The target is a helix-turn-helix transcriptional regulator from the Terrabacteria group.

Target sequence: MVLNAKNPKNYNYIRTLREWRAYKKMDKKAVAKALCVSESTYTRMENAPHKISIGNAVVLSKLFGCDMKEINFFE

Starting binder: NDALRVIDEDLLEQLLQAFIEFTELSPEGVLEDPTFARLDQAQRRYFAVVERGEAATEAELREAKRNLRRALRELQRKVRRLRRAAQ

In silico complex, binder last:
């Protein structure tokens, strides 16, 4: 039983904001509340995640219980 | 200049890449780091100025972008020091 030590290009554990929210079983209202933004503002973040401020990105990683690199900001 | 009125995607990508590396090299205390705080503030201000559209002057847009670049370079310098110290 040998685990693949290489870092595969397609990471199953890297998720978009929408996927992370779904994985944590949260609705957009709950995430928006944690960020202290409107639900429409959060929807904009899911649709253009590379435009999220780094402060909001930190809050999201803590909310989802993941490392920053486990969030896909580029797709 | 209409290019100033749209988000500079390359700048944001550089910012996110540098920031992700920073969180990996300094896993605790990131939120309390003044270099992070200045970059976050500069980024938020840049977004706010671009969001104003035609209400923002070209001078305001240039200044916000210049301040963001300055804060990014400061973080990049800190990341390089941390990377070197980790070796």
């Amino acid at each position: 039983m040998v685990l693949n030590a290489k870092n595969p290009k397609n990471y199953n554990y890297i998720r978009t904001l929408r996927e992370w929210r779904a994985y944590k079983k949260m609705d957009k209202k709950a995430v928006a509340k944690a960020l202290c933004v409107s639900e429409s503002t959060y929807t904009r973040m899911e649709n253009a995640p590379h435009k999220i401020s780094i402060g909001n990105a930190v809050v999201l990683s803590k909310l989802f219980g993941c490392d920053m690199k486990e969030i896909n900001f580029f797709e | 200049n209409d290019a100033l009125r749209v988000i500079d995607e390359d700048l944001l990508e550089q910012l996110l890449q540098a920031f992700i590396e920073f969180t990996e090299l300094s896993p605790e205390g990131v939120l309390e780091d003044p270099t992070f705080a200045r970059l976050d503030q500069a980024q938020r201000r840049y977004f706010a100025v671009v969001e104003r559209g035609e209400a923002a002057t070209e001078a305001e847009l240039r200044e916000a972008k210049r301040n963001l670049r300055r804060a990014l370079r400061e973080l990049q310098r800190k990341v390089r020091r941390l990377r070197r110290a980790a070796q």

Every structure and binding outcome here comes from prediction, and none from measurement.

## Step 1: Q43T

The mutation Q43T scores far below the starting design, which serves as the reference until a variant outscores it. Q43, in the binder's second helix, rests against target S53 and hydrogen-bonds to the backbone of target I52 and I54. With threonine, the binder cannot be placed reliably, probably because this short, branched side chain cannot reach that backbone.

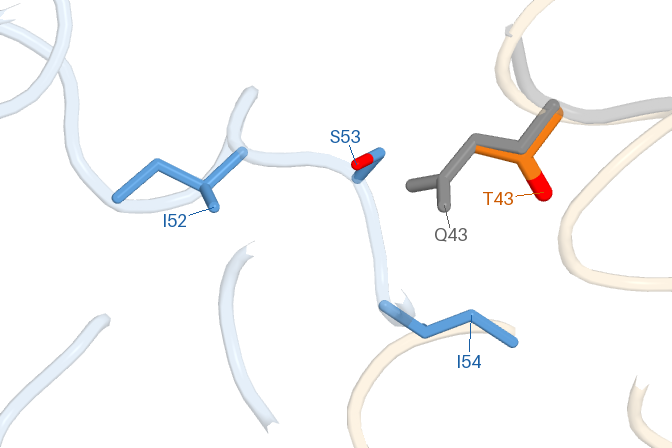
Q43T laid onto the reference pose, with the old side chain gray, the new one orange and target I52, S53 and I54 blue. The close-ups each come from a single predicted structure, whose polar contacts are dashed; the text counts only contacts that most of the models share.

## Step 2: L31M

L31M scores about level with the reference, so leucine stays. From a binder loop, either side chain contacts target V58, suggesting that one sizeable nonpolar residue can stand in for another here.

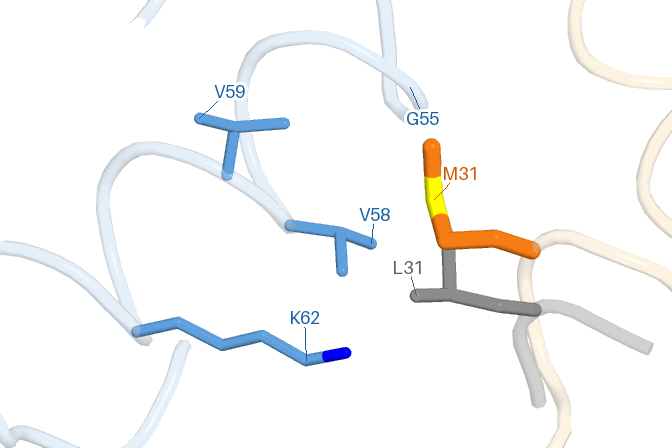
L31M with target G55, V58, V59 and K62.

## Step 3: K78R

K78R is expected to make little difference and is set aside. The mutation preserves a positive charge in the binder's third helix, where neither residue steadily touches the target. Binder I20 gains a contact with target M68, without evident benefit.

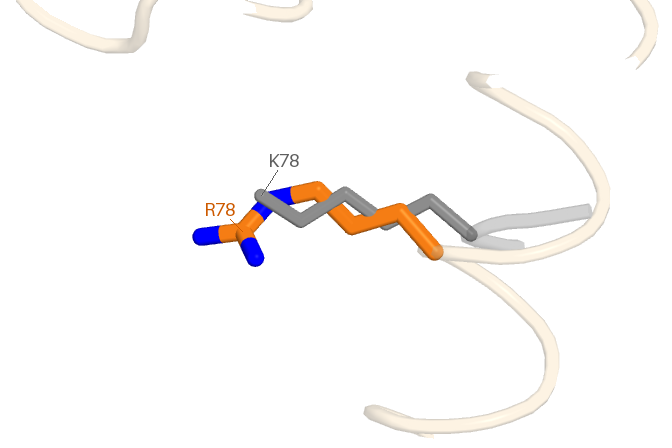
K78R, with no target residue near enough to draw.

## Step 4: L31G

L31G is expected to hurt and is not kept. Glycine removes the side chain that meets target V58, and the predicted binding arrangement becomes uncertain. Since methionine is tolerated, the likely cause is lost nonpolar contact, perhaps along with a looser loop.

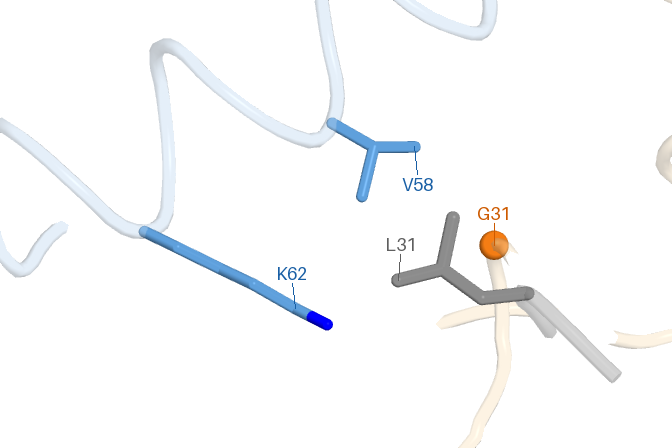
L31G beside target V58 and K62.

## Step 5: D40N

With D40N, the design roughly ties the reference, which stays unchanged. In the binder's second helix, both aspartate and asparagine touch target I54 and hydrogen-bond to the backbone of target G55, so the negative charge seems dispensable. Added contacts from binder E9 to target K51, and from binder I20 to target M68 and F74, bring no net gain.

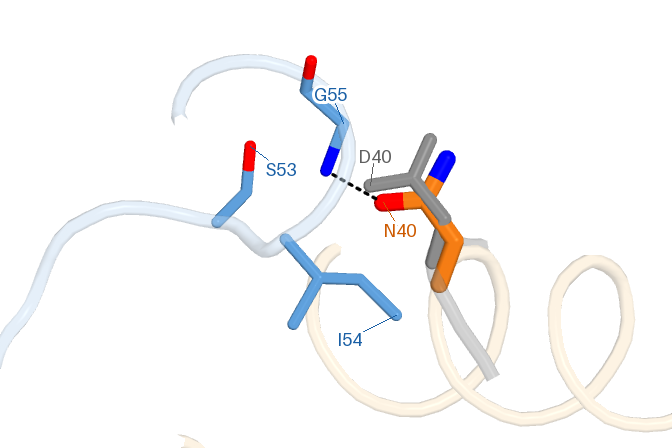
D40N with target S53, I54 and G55.

## Step 6: Q43N

Q43N scores below the reference and is dropped. Asparagine retains glutamine's amide but is one carbon shorter, and no dependable complex emerges. The hydrogen bonds to the target backbone appear to require reach as well as suitable chemistry.

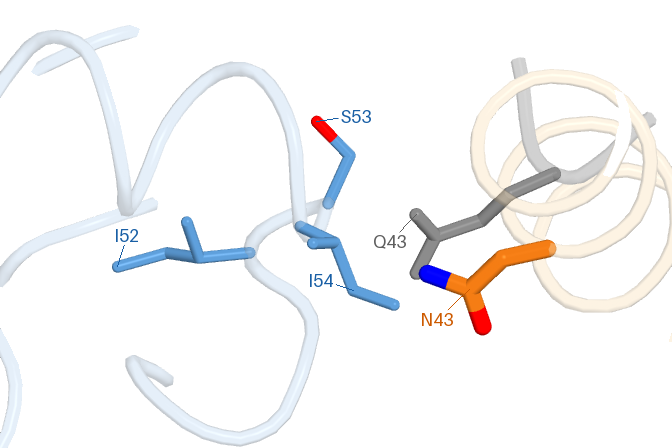
Q43N beside target I52, S53 and I54.

## Step 7: F36Q

F36Q is expected to hurt, so phenylalanine remains. Its ring, on the binder's second helix, lies against target I54 and V58. Polar glutamine is probably a poor partner for these hydrophobic side chains, and it leaves the binder's placement in doubt.

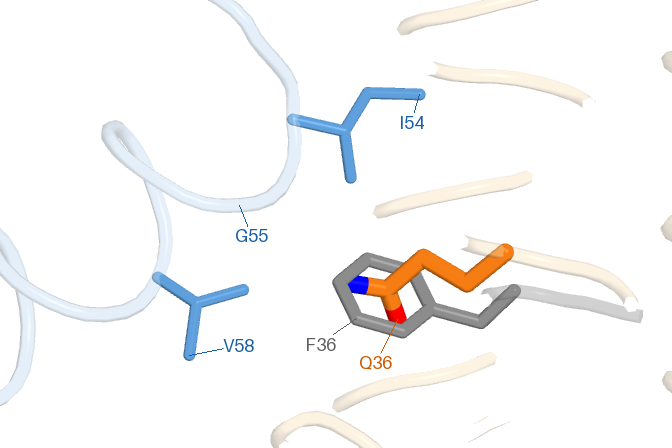
F36Q with target I54, G55 and V58.

## Step 8: Q43F

The Q43F variant scores below the reference and is discarded. Phenylalanine offers bulk, but its ring cannot replace glutamine's hydrogen bonds to the backbone of target I52 and I54. That may be why the prediction finds no convincing fit.

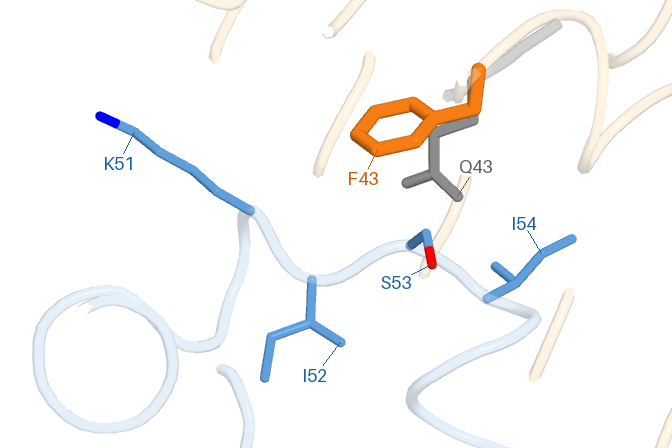
Q43F laid onto the reference pose, with target K51, I52, S53 and I54.

## Step 9: E24Q

E24Q is expected neither to help nor to hurt, and is not carried forward. In the binder's first helix, glutamate only grazes target K69, whereas glutamine settles against it. The closer contact may be offset by losing a negative charge near that lysine.

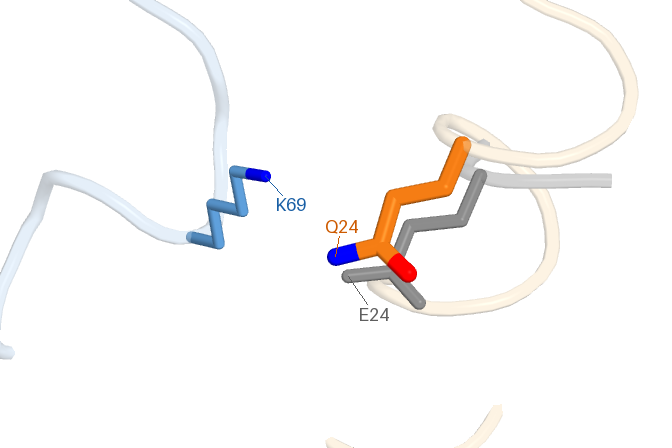
E24Q beside target K69.

## Step 10: F36W

F36W scores below the reference, and phenylalanine again stays. Tryptophan is also aromatic, yet it gives no reliable bound arrangement. Together with F36Q, this suggests that the surface at target I54 and V58 selects for size and shape as well as hydrophobicity.

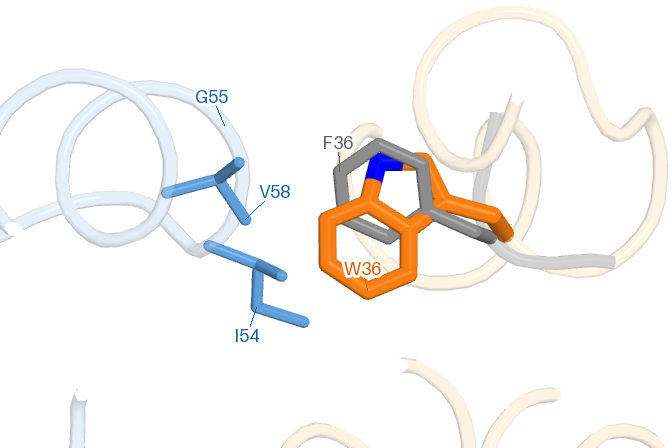
F36W with target I54, G55 and V58.

## Step 11: Q43G

Q43G is expected to hurt greatly and is rejected. Glycine has no side chain to meet target S53 or bond to the neighbouring backbone, and it may also destabilize the binder's helix. No well-defined complex is predicted.

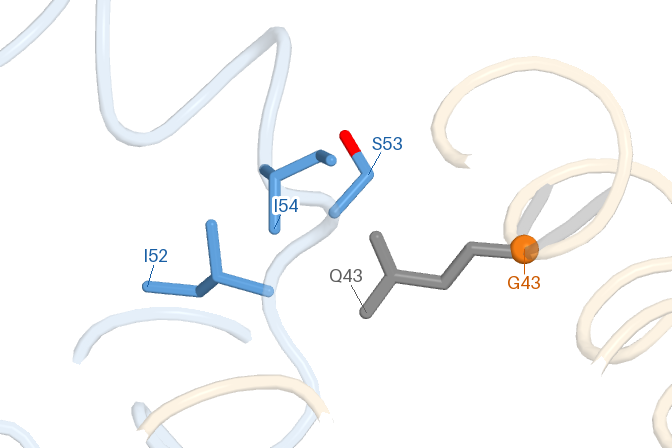
Q43G laid onto the reference pose, with target I52, S53 and I54.

## Step 12: E13R

E13R scores above the reference, and this variant takes its place. In the binder's first helix, both glutamate and arginine contact target F74, while binder I20 now also meets target M68. Arginine's longer side chain may suit the aromatic ring better, or removing the negative charge may help. The I20 contact alone is an unlikely explanation, since it also appears with K78R and D40N.

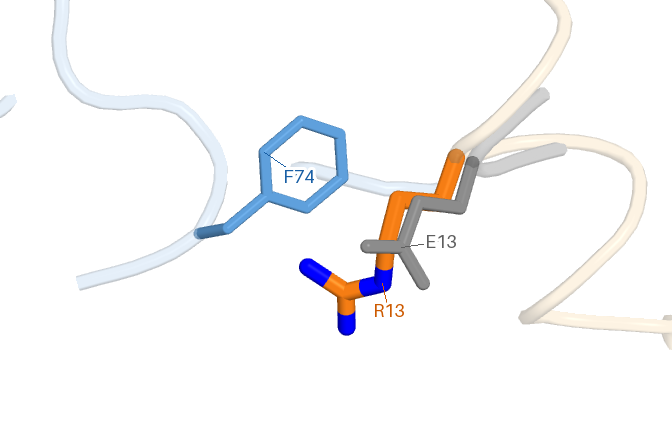
E13R beside target F74.

## Step 13: E9H

Added to the design carrying R13, E9H is expected to hurt and is not retained. At this position in the binder's first helix, glutamate and histidine both touch target H50 and hydrogen-bond to it. The contacts do not explain the decline.

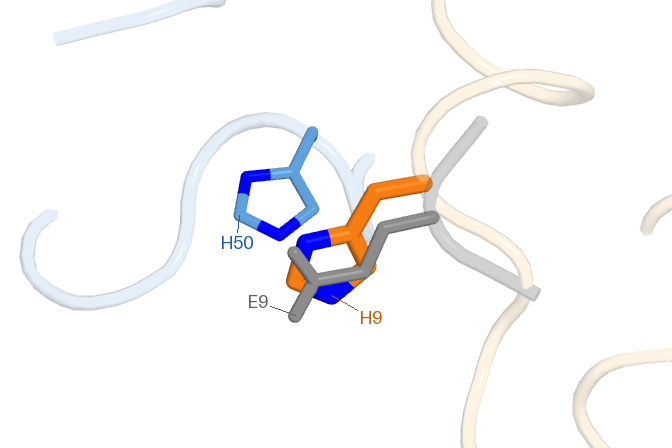
E9H beside target H50.

## Step 14: Q43F

Q43F, now alongside R13, scores far below the reference and is dropped. In the reference, glutamine contacts target S53 and hydrogen-bonds to the backbone of target I54. The ring again leaves the binding mode unresolved, consistent with a need for that polar anchor.

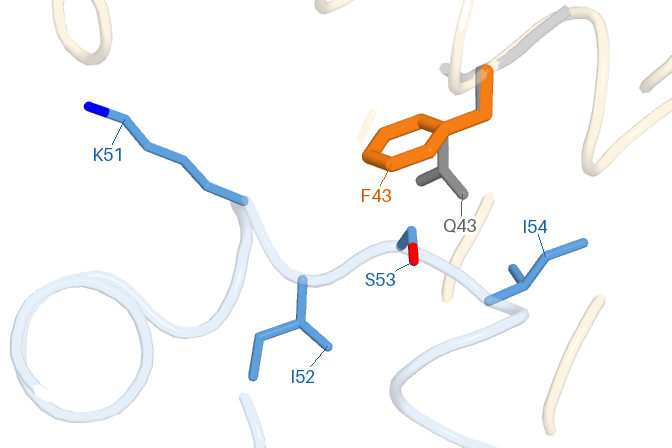
Q43F laid onto the reference pose, near target K51, I52, S53 and I54.

## Step 15: R13G

R13G scores below the reference, so arginine stays. Where arginine leans on target F74, glycine scarcely reaches it. Binder I7 and L12 regain contact with target K51, and binder E9 regains a salt bridge to it. These apparently cannot offset the lost packing or glycine's cost to the helix.

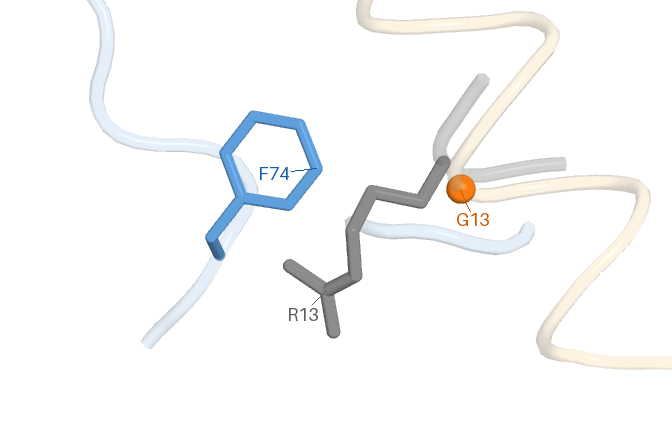
R13G beside target F74.

## Step 16: R13V

R13V is expected to help, and the variant becomes the reference. Valine keeps the contact with target F74 and adds one with target H50, suggesting that a compact nonpolar group suits both rings and that positive charge is unnecessary.

Target K51 loses its contact with binder F47 but gains contacts with binder L12 and E9, including a salt bridge to the latter. Similar gains accompany glycine, so valine's own packing is the likelier cause.

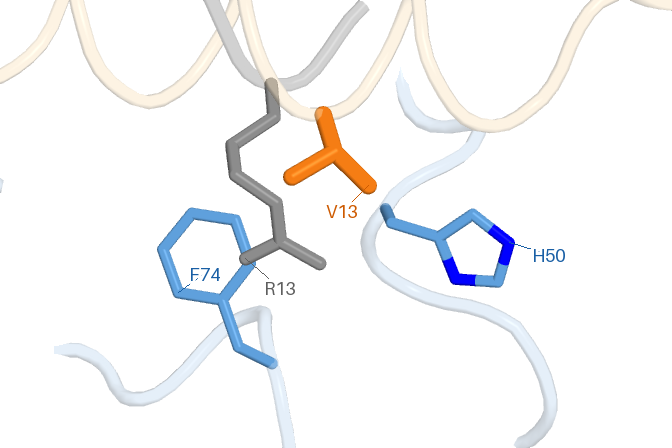
R13V with target H50 and F74.

## Step 17: L39R

With L39R, the design scores far below the V13 reference and is discarded. Leucine, in the binder's second helix, sits against target I54. Arginine brings a long, charged side chain to this hydrophobic spot, which plausibly explains why no trustworthy complex is predicted.

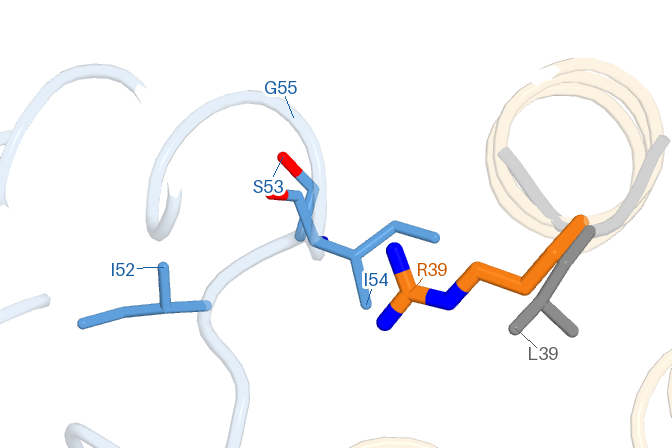
L39R laid onto the reference pose, with target I52, S53, I54 and G55.

## Step 18: L39A

L39A scores above the reference and is kept. Unlike leucine, alanine only brushes target I54, but binder L15 now contacts that residue, and binder I7 and L12 meet target H50. Binder E9 loses its hydrogen bond to target H50 and its packing and salt bridge with target K51. A small, helix-friendly residue may let the binder settle differently around target I54, outweighing those losses.

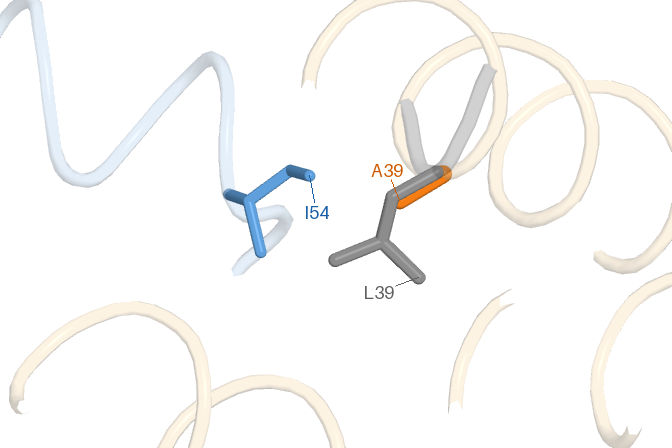
L39A beside target I54.

## The resulting design

The best design carries E13V and L39A relative to the starting binder and scores far above it, with a confidently predicted interface.

Final sequence: NDALRVIDEDLLVQLLQAFIEFTELSPEGVLEDPTFARADQAQRRYFAVVERGEAATEAELREAKRNLRRALRELQRKVRRLRRAAQ

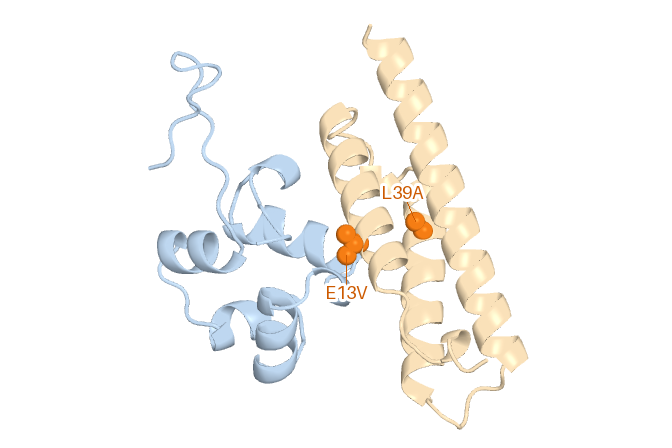
The final complex, with the target pale blue, the binder pale orange and the side chains from E13V and L39A as orange spheres.

## What the target wants

The predictions favor a largely hydrophobic interface with a precise polar anchor. That anchor is binder Q43, whose amide reaches the target backbone at I54. Threonine, asparagine, phenylalanine and glycine are all expected to hurt there.

Binder L15, F19 and F36 cover target I54, while binder F19 and L31 meet target V58. Binder L16 and I20 lie against target F73 and F74, although positions 15, 16, 19 and 20 are not tested by mutation. Among the binder residues compared, the predictions prefer valine at 13, against target H50 and F74, along with leucine or methionine at 31, phenylalanine at 36 and alanine at 39. Glutamate is preferred to histidine at 9, whereas an acid and its amide serve about equally at 24 and 40.

Besides replacing Q43, the binder changes that the predictions disfavor include glycine at 13 or 31, a polar or oversized side chain at 36, and a long, charged one at 39.